Engineer: The target is UDP-N-acetylmuramoylalanine--D-glutamate ligase from Alicyclobacillus, possibly just one domain: MESIKKLEVCISNLEVGTQMVWDRIGELFPDIRLIRWGCLGYCHRCIHVPYVLLNDTEYIEAQTVEELLEKVIDRIEKGSVHE

The starting antibody Fv, numbered sequentially along each chain, is: VH: QVQLQQSGADLVRPGASVKLSCTASGFTTNTRAMHWVKQRPEQGLEWIGRIYRAVGMIKYAPKFQDKATLTADTSSNTAYLQLSSLTSEDTAVYYCGRGLALLSWGQGTTLTVSS VL: DIVMTQSQKLMSTSVGDRVSITCKASQIVDDDLAWYQQKPGQSPKPLIYLASNRHTGVPDRFTGSGSGTDFTLTINNVQSDDLADYFCLQHNSTPYTFGAGTKLELK

Modelled complex:
Amino acid sequence: MESIKKLEVCISNLEVGTQMVWDRIGELFPDIRLIRWGCLGYCHRCIHVPYVLLNDTEYIEAQTVEELLEKVIDRIEKGSVHE
Amino acid sequence: QVQLQQSGADLVRPGASVKLSCTASGFTTNTRAMHWVKQRPEQGLEWIGRIYRAVGMIKYAPKFQDKATLTADTSSNTAYLQLSSLTSEDTAVYYCGRGLALLSWGQGTTLTVSS
Amino acid sequence: DIVMTQSQKLMSTSVGDRVSITCKASQIVDDDLAWYQQKPGQSPKPLIYLASNRHTGVPDRFTGSGSGTDFTLTINNVQSDDLADYFCLQHNSTPYTFGAGTKLELK
């Protein structure tokens, strides 16, 4: 499974709660590049659910920010199990 | 290589509490989950819970939610398992494990609960 | 809770044989499946992670396969050192759950 090198968020989605995910991933995985965009192209989801994009292409969403954080941590660890 | 060193065997009376420890050394980041697993000879392996020490996130298996308390000392790379109101059902070997797929395991701590 | 079923509790084999140990999940667990070997008095030793990847130092005669719900650990050319208990773990959903184990012994 591909290792995760960057996590990308939409600025509008930060206010839905993804700021918590941003902060925790920055603490847990300091080598991951955290990038904010004005728009990621997921406008139909951006106002409804917290989500992130990993490595430009991998979309992850959840119903709560806590659930999103757990999914993102799980995905990052799968890409670096030996680390 | 990560090495996980667990505290020594313990013999305790019913009704008491005990606190088991697991210290990581070698590769020393605290960013991976630390897990606890109970093993009894005839009941197999049971996952107790995990802690992400760096951010204080904890999950318990429901079976252990009123029995176990996971804590950590962030300065010493040590995770703790506290077991309360001990009964004979708590007699087991307890392992710590590290990481998503538990690719590092401690040597185990034997707990005996006996009158 | 996801139940992990290892239908074979005990398997008898001979050195040089090929054996397959199965693990079935009650729900889809994707590839979030690990295999461990355990000998008496020892801690579990990781063999396979994420269904099919060998852990460092594990001989290539150990192979993991499957995804979703049905998983297999295959041991080719069984050696006497391979006689142990084998069990799976799903880590897709909490609580994480183990199979009950399969003991491999000599005929």

Analyst: All structures and binding effects here are computed, and only experiments could confirm them.

Engineer: What does heavy-chain V55Y/L100V do, in CDR-H2 and CDR-H3?

Analyst: The pair is predicted to leave binding about the same. Tyrosine keeps valine's contact with target L28 but trades R24 and E27 for I73. Heavy-chain V100 still lies against target E77 and K78, adding a backbone hydrogen bond to E77. The running best remains the starting design.

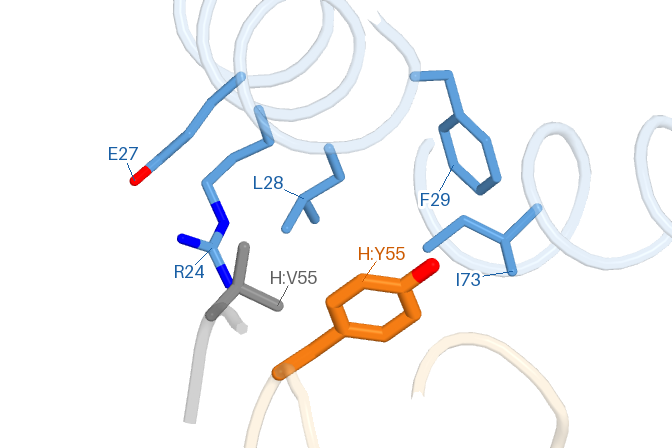
Heavy-chain V55Y near target R24, E27, L28 and I73, with the old side chain gray, the new orange and target residues blue. The close-ups each come from a single predicted structure, whose polar contacts are dashed; the text counts only contacts that most of the models share.

Engineer: And light-chain D31G, in CDR-L1?

Analyst: Predicted binding holds steady. The aspartate only grazes target M1 and K78, so glycine probably has little to lose.

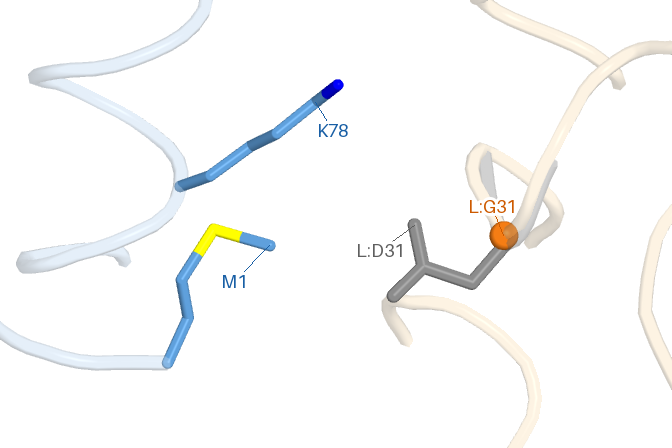
Light-chain D31G with target M1 and K78.

Engineer: What about heavy-chain K59R, in CDR-H2?

Analyst: Binding is predicted to stay level. Both residues form a salt bridge with target E70, so either positive side chain seems to serve.

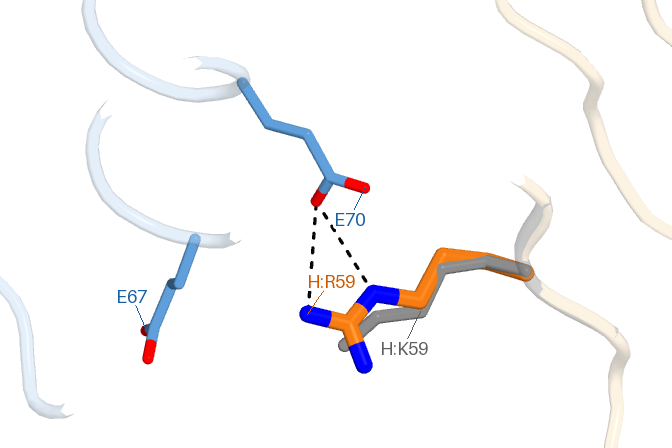
Heavy-chain K59R with target E67 and E70, the old binder overlaid on the new pose.

Engineer: How does heavy-chain R32K fare, in CDR-H1?

Analyst: It makes no appreciable difference to predicted binding. Arginine hydrogen-bonds to target S80 and E83, while lysine keeps only the bond to the S80 backbone. New contacts, including a backbone hydrogen bond from heavy-chain A33 to target E77, may compensate.

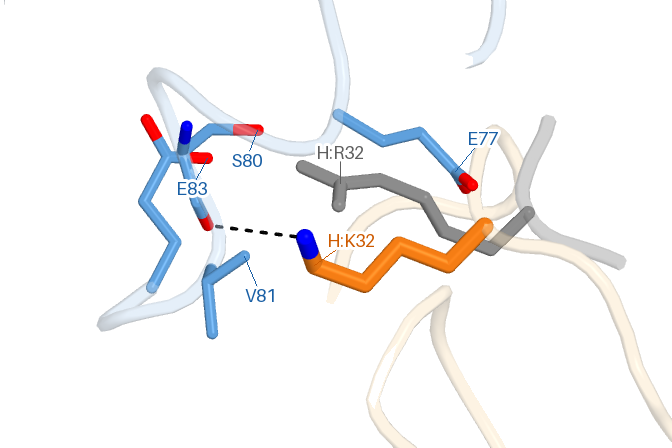
Heavy-chain R32K with target E77, S80, V81 and E83.

Engineer: And heavy-chain R98W, at the base of CDR-H3?

Analyst: Again, predicted binding hardly moves. Arginine merely brushes target E83, and tryptophan finds no lasting contact, suggesting the position contributes little in this design.

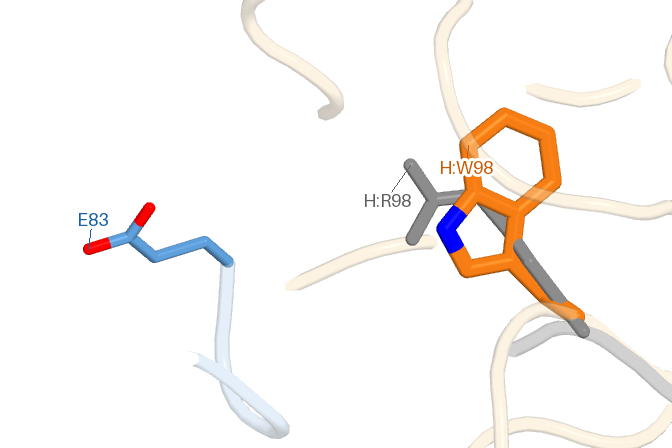
Heavy-chain R98W with target E83.

Engineer: What happens with heavy-chain R32G/R98P?

Analyst: This is predicted to diminish binding sharply. No reliable bound arrangement emerges, so the new contacts are unknown. Glycine removes the side chain that hydrogen-bonded to target S80 and E83, and proline may distort CDR-H3, but this round cannot separate their effects.

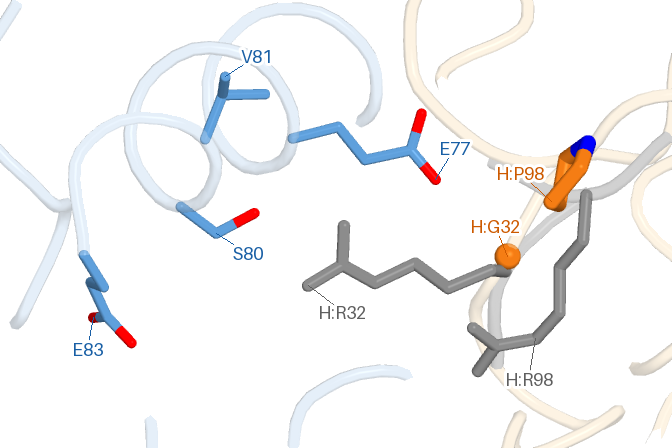
Heavy-chain R32G/R98P with target E77, S80, V81 and E83.

Engineer: How about heavy-chain V55S?

Analyst: Binding is expected to be essentially unchanged. Valine's contacts with target R24, E27 and L28 give way to a backbone hydrogen bond to R24. The position looks tolerant, and none of the changes so far is carried forward.

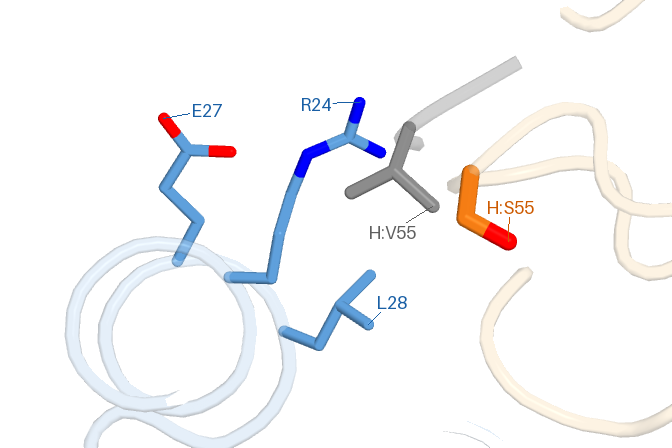
Heavy-chain V55S with target R24, E27 and L28.

Engineer: What does heavy-chain M57Y/L100I do, in CDR-H2 and CDR-H3?

Analyst: Together they are predicted to boost binding, and become the running best. Methionine touches target L69, whereas tyrosine covers L69, E70 and I73 and hydrogen-bonds to E70. A ring tipped with a hydroxyl plausibly suits this partly hydrophobic, partly acidic helix. Isoleucine adds target D74 to leucine's E77 and K78 contacts. Either change could contribute.

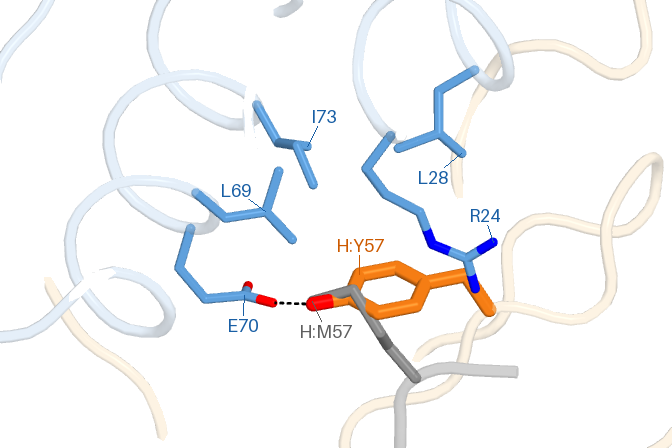
Heavy-chain M57Y with target L69, E70 and I73.

Engineer: From there, what about heavy-chain I100P?

Analyst: Proline is predicted to diminish binding severely. It retains contact with target E77 but loses D74 and K78, and the salt bridge from heavy-chain R32 to target E77 disappears. Its short ring and constrained backbone probably fit poorly against the helix, so isoleucine stays.

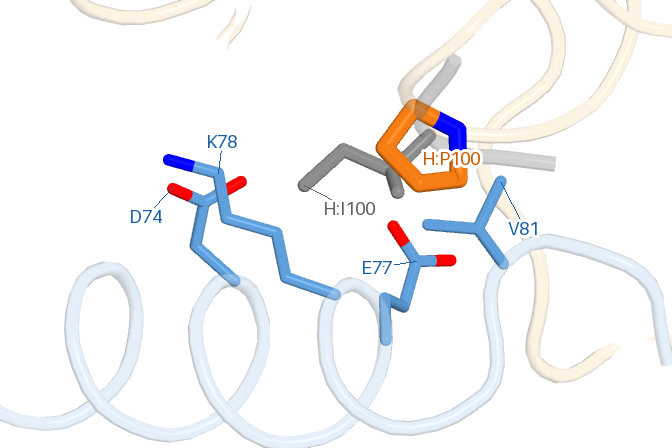
Heavy-chain I100P with target D74, E77 and K78.

Engineer: And light-chain D32E, in CDR-L1?

Analyst: That change is predicted to diminish binding and is dropped. Aspartate forms a salt bridge with target K78. Glutamate still touches K78 but loses the bridge, and its charge sits near target D74. The extra length probably exchanges attraction for repulsion.

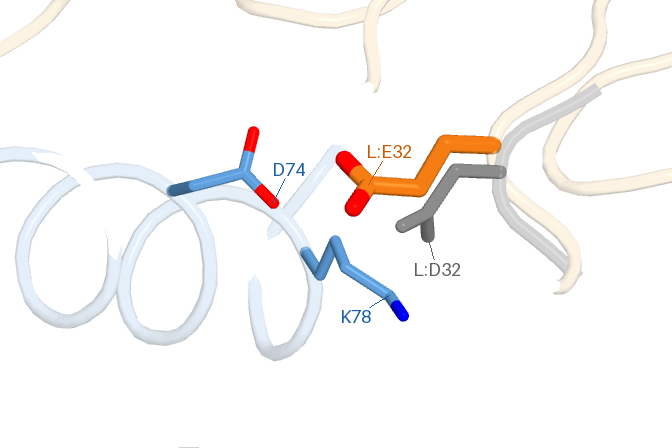
Light-chain D32E with target D74 and K78.

Engineer: How does heavy-chain Y52R fare, in CDR-H2?

Analyst: Arginine is predicted to boost binding, so it joins the running best. Tyrosine rests against target L28, I73 and E77 and hydrogen-bonds to E77. Arginine instead forms salt bridges with E70 and D74. These acids sit a helical turn apart, and pairing with both apparently outweighs the ring's lost contacts.

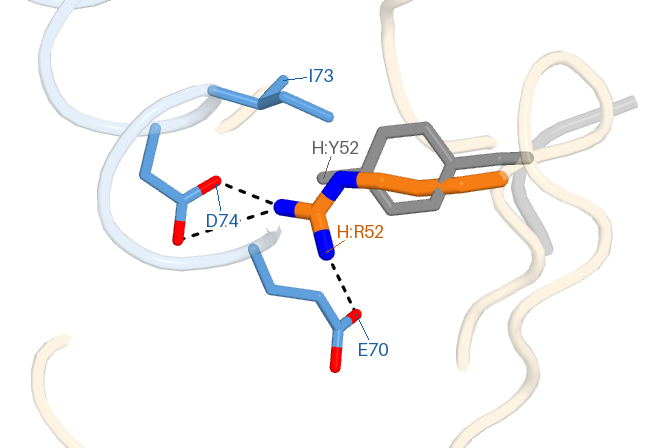
Heavy-chain Y52R with target E70, I73 and D74, the old binder overlaid on the new pose.

Engineer: What about heavy-chain T31F, in CDR-H1, with light-chain Y49T, in the framework?

Analyst: The combination is predicted to diminish binding greatly and is set aside. Phenylalanine keeps threonine's contact with target F29 and trades L28 for I73 and E77. Light-chain T49 loses tyrosine's hold on target V81, and heavy-chain R32 also loses contact there. Uncovering that hydrophobic residue may be costly, though neither change is tested alone.

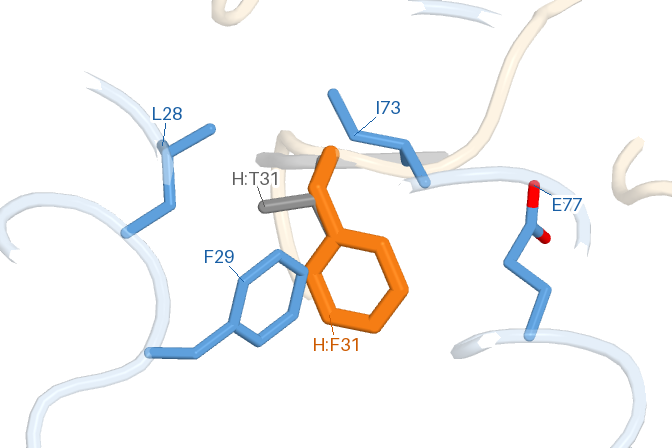
Heavy-chain T31F with target L28, F29, I73 and E77.

Engineer: And heavy-chain R50K, in CDR-H2?

Analyst: This swap is predicted to boost binding and enters the running best. Arginine bridges to target E70 alone, while lysine lies against E70 and bridges to both E70 and D74. The charge is the same, so lysine's smaller tip may simply fit better beside heavy-chain R52.

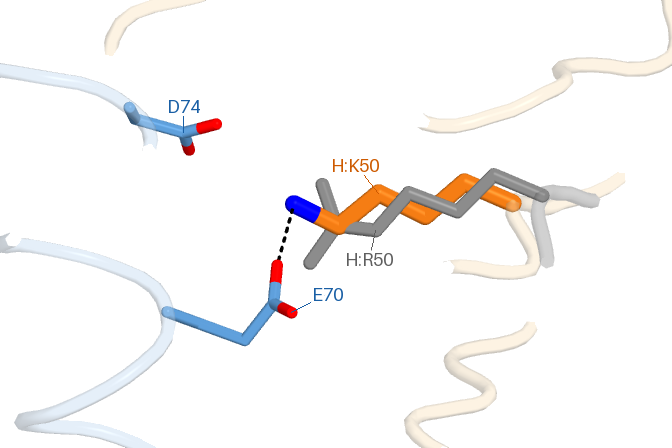
Heavy-chain R50K with target E70 and D74.

Engineer: What does heavy-chain T28H/Y57K do, in CDR-H1 and CDR-H2?

Analyst: These changes are predicted to diminish binding, and neither is kept. Histidine loses threonine's backbone hydrogen bond to target E83, and heavy-chain R32 loses its E83 salt bridge. Lysine touches target E70, as tyrosine does, but forms no salt bridge. Either change could be responsible.

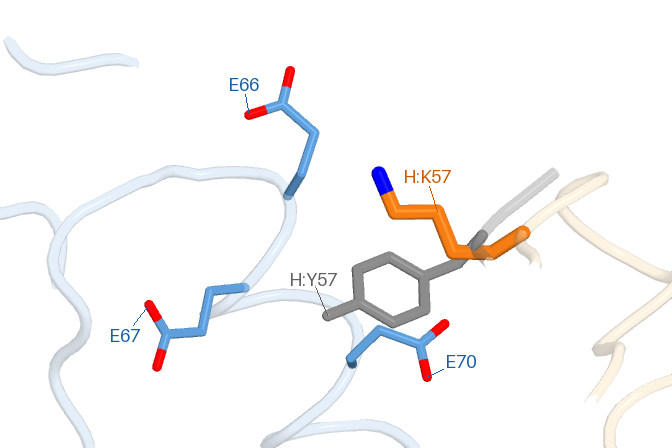
Heavy-chain Y57K with target E66, E67 and E70.

Engineer: How about heavy-chain I100L, restoring leucine?

Analyst: Predicted binding is comparable, so isoleucine stays. Both residues lie against target D74, E77 and K78 and make a backbone hydrogen bond to E77. This hints that heavy-chain M57Y drove the earlier paired gain, though the surrounding residues now differ.

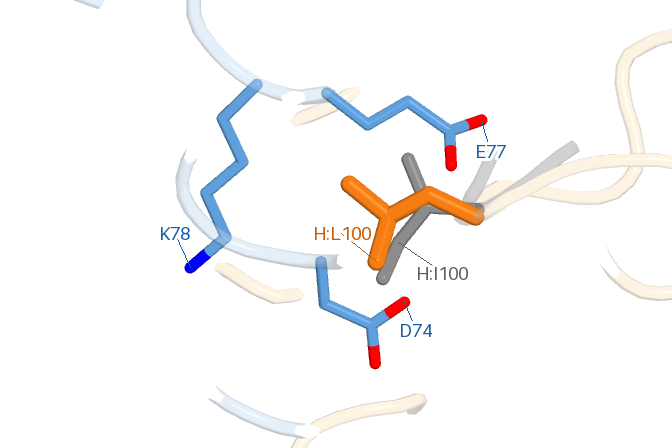
Heavy-chain I100L with target D74, E77 and K78.

Engineer: And light-chain Y96F, in CDR-L3?

Analyst: It is predicted to leave binding much as it is, and is not adopted. Tyrosine only skims target D74 and phenylalanine makes no consistent contact, so the hydroxyl seems dispensable.

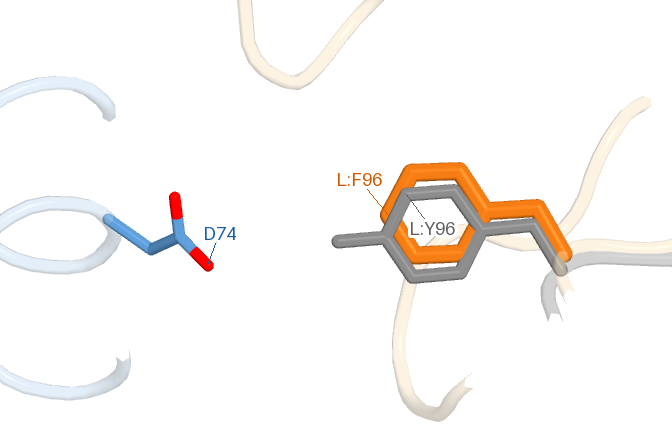
Light-chain Y96F with target D74.

Engineer: Which design comes out best overall?

Analyst: The one carrying heavy-chain R50K/Y52R/M57Y/L100I, with the light chain unchanged. Its modelled interface is confident, and the changes are predicted to boost binding greatly over the start.

Its sequence is: VH: QVQLQQSGADLVRPGASVKLSCTASGFTTNTRAMHWVKQRPEQGLEWIGKIRRAVGYIKYAPKFQDKATLTADTSSNTAYLQLSSLTSEDTAVYYCGRGIALLSWGQGTTLTVSS VL: DIVMTQSQKLMSTSVGDRVSITCKASQIVDDDLAWYQQKPGQSPKPLIYLASNRHTGVPDRFTGSGSGTDFTLTINNVQSDDLADYFCLQHNSTPYTFGAGTKLELK

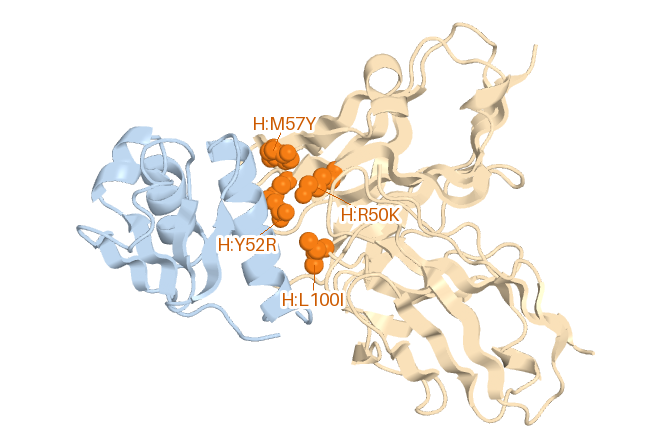
The whole final complex, with the target pale blue, the binder pale orange and side chains that differ from the start as orange spheres.

Engineer: What does this target want from a binder?

Analyst: The predictions favor well-placed positive charges facing its acidic helix: heavy-chain K50 and R52 against target E70 and D74, and heavy-chain R32 against target E77 and E83. They favor a branched hydrophobic side chain, isoleucine or leucine, at heavy-chain 100, lying along target D74, E77 and K78. Tyrosine at heavy-chain 57, beside target E70, probably helps too.

Target K78 is best met by the short aspartate at light-chain 32. Hydrophobic cover of target V81, from light-chain Y49 and heavy-chain L103, looks worth keeping. Heavy-chain 55 and light-chain 31 and 96 appear more forgiving.

The predictions argue against proline at heavy-chain 100 and against glutamate at light-chain 32, where its charge approaches target D74. They also disfavor, as pairs, heavy-chain R32G/R98P, heavy-chain T28H/Y57K, and heavy-chain T31F with light-chain Y49T.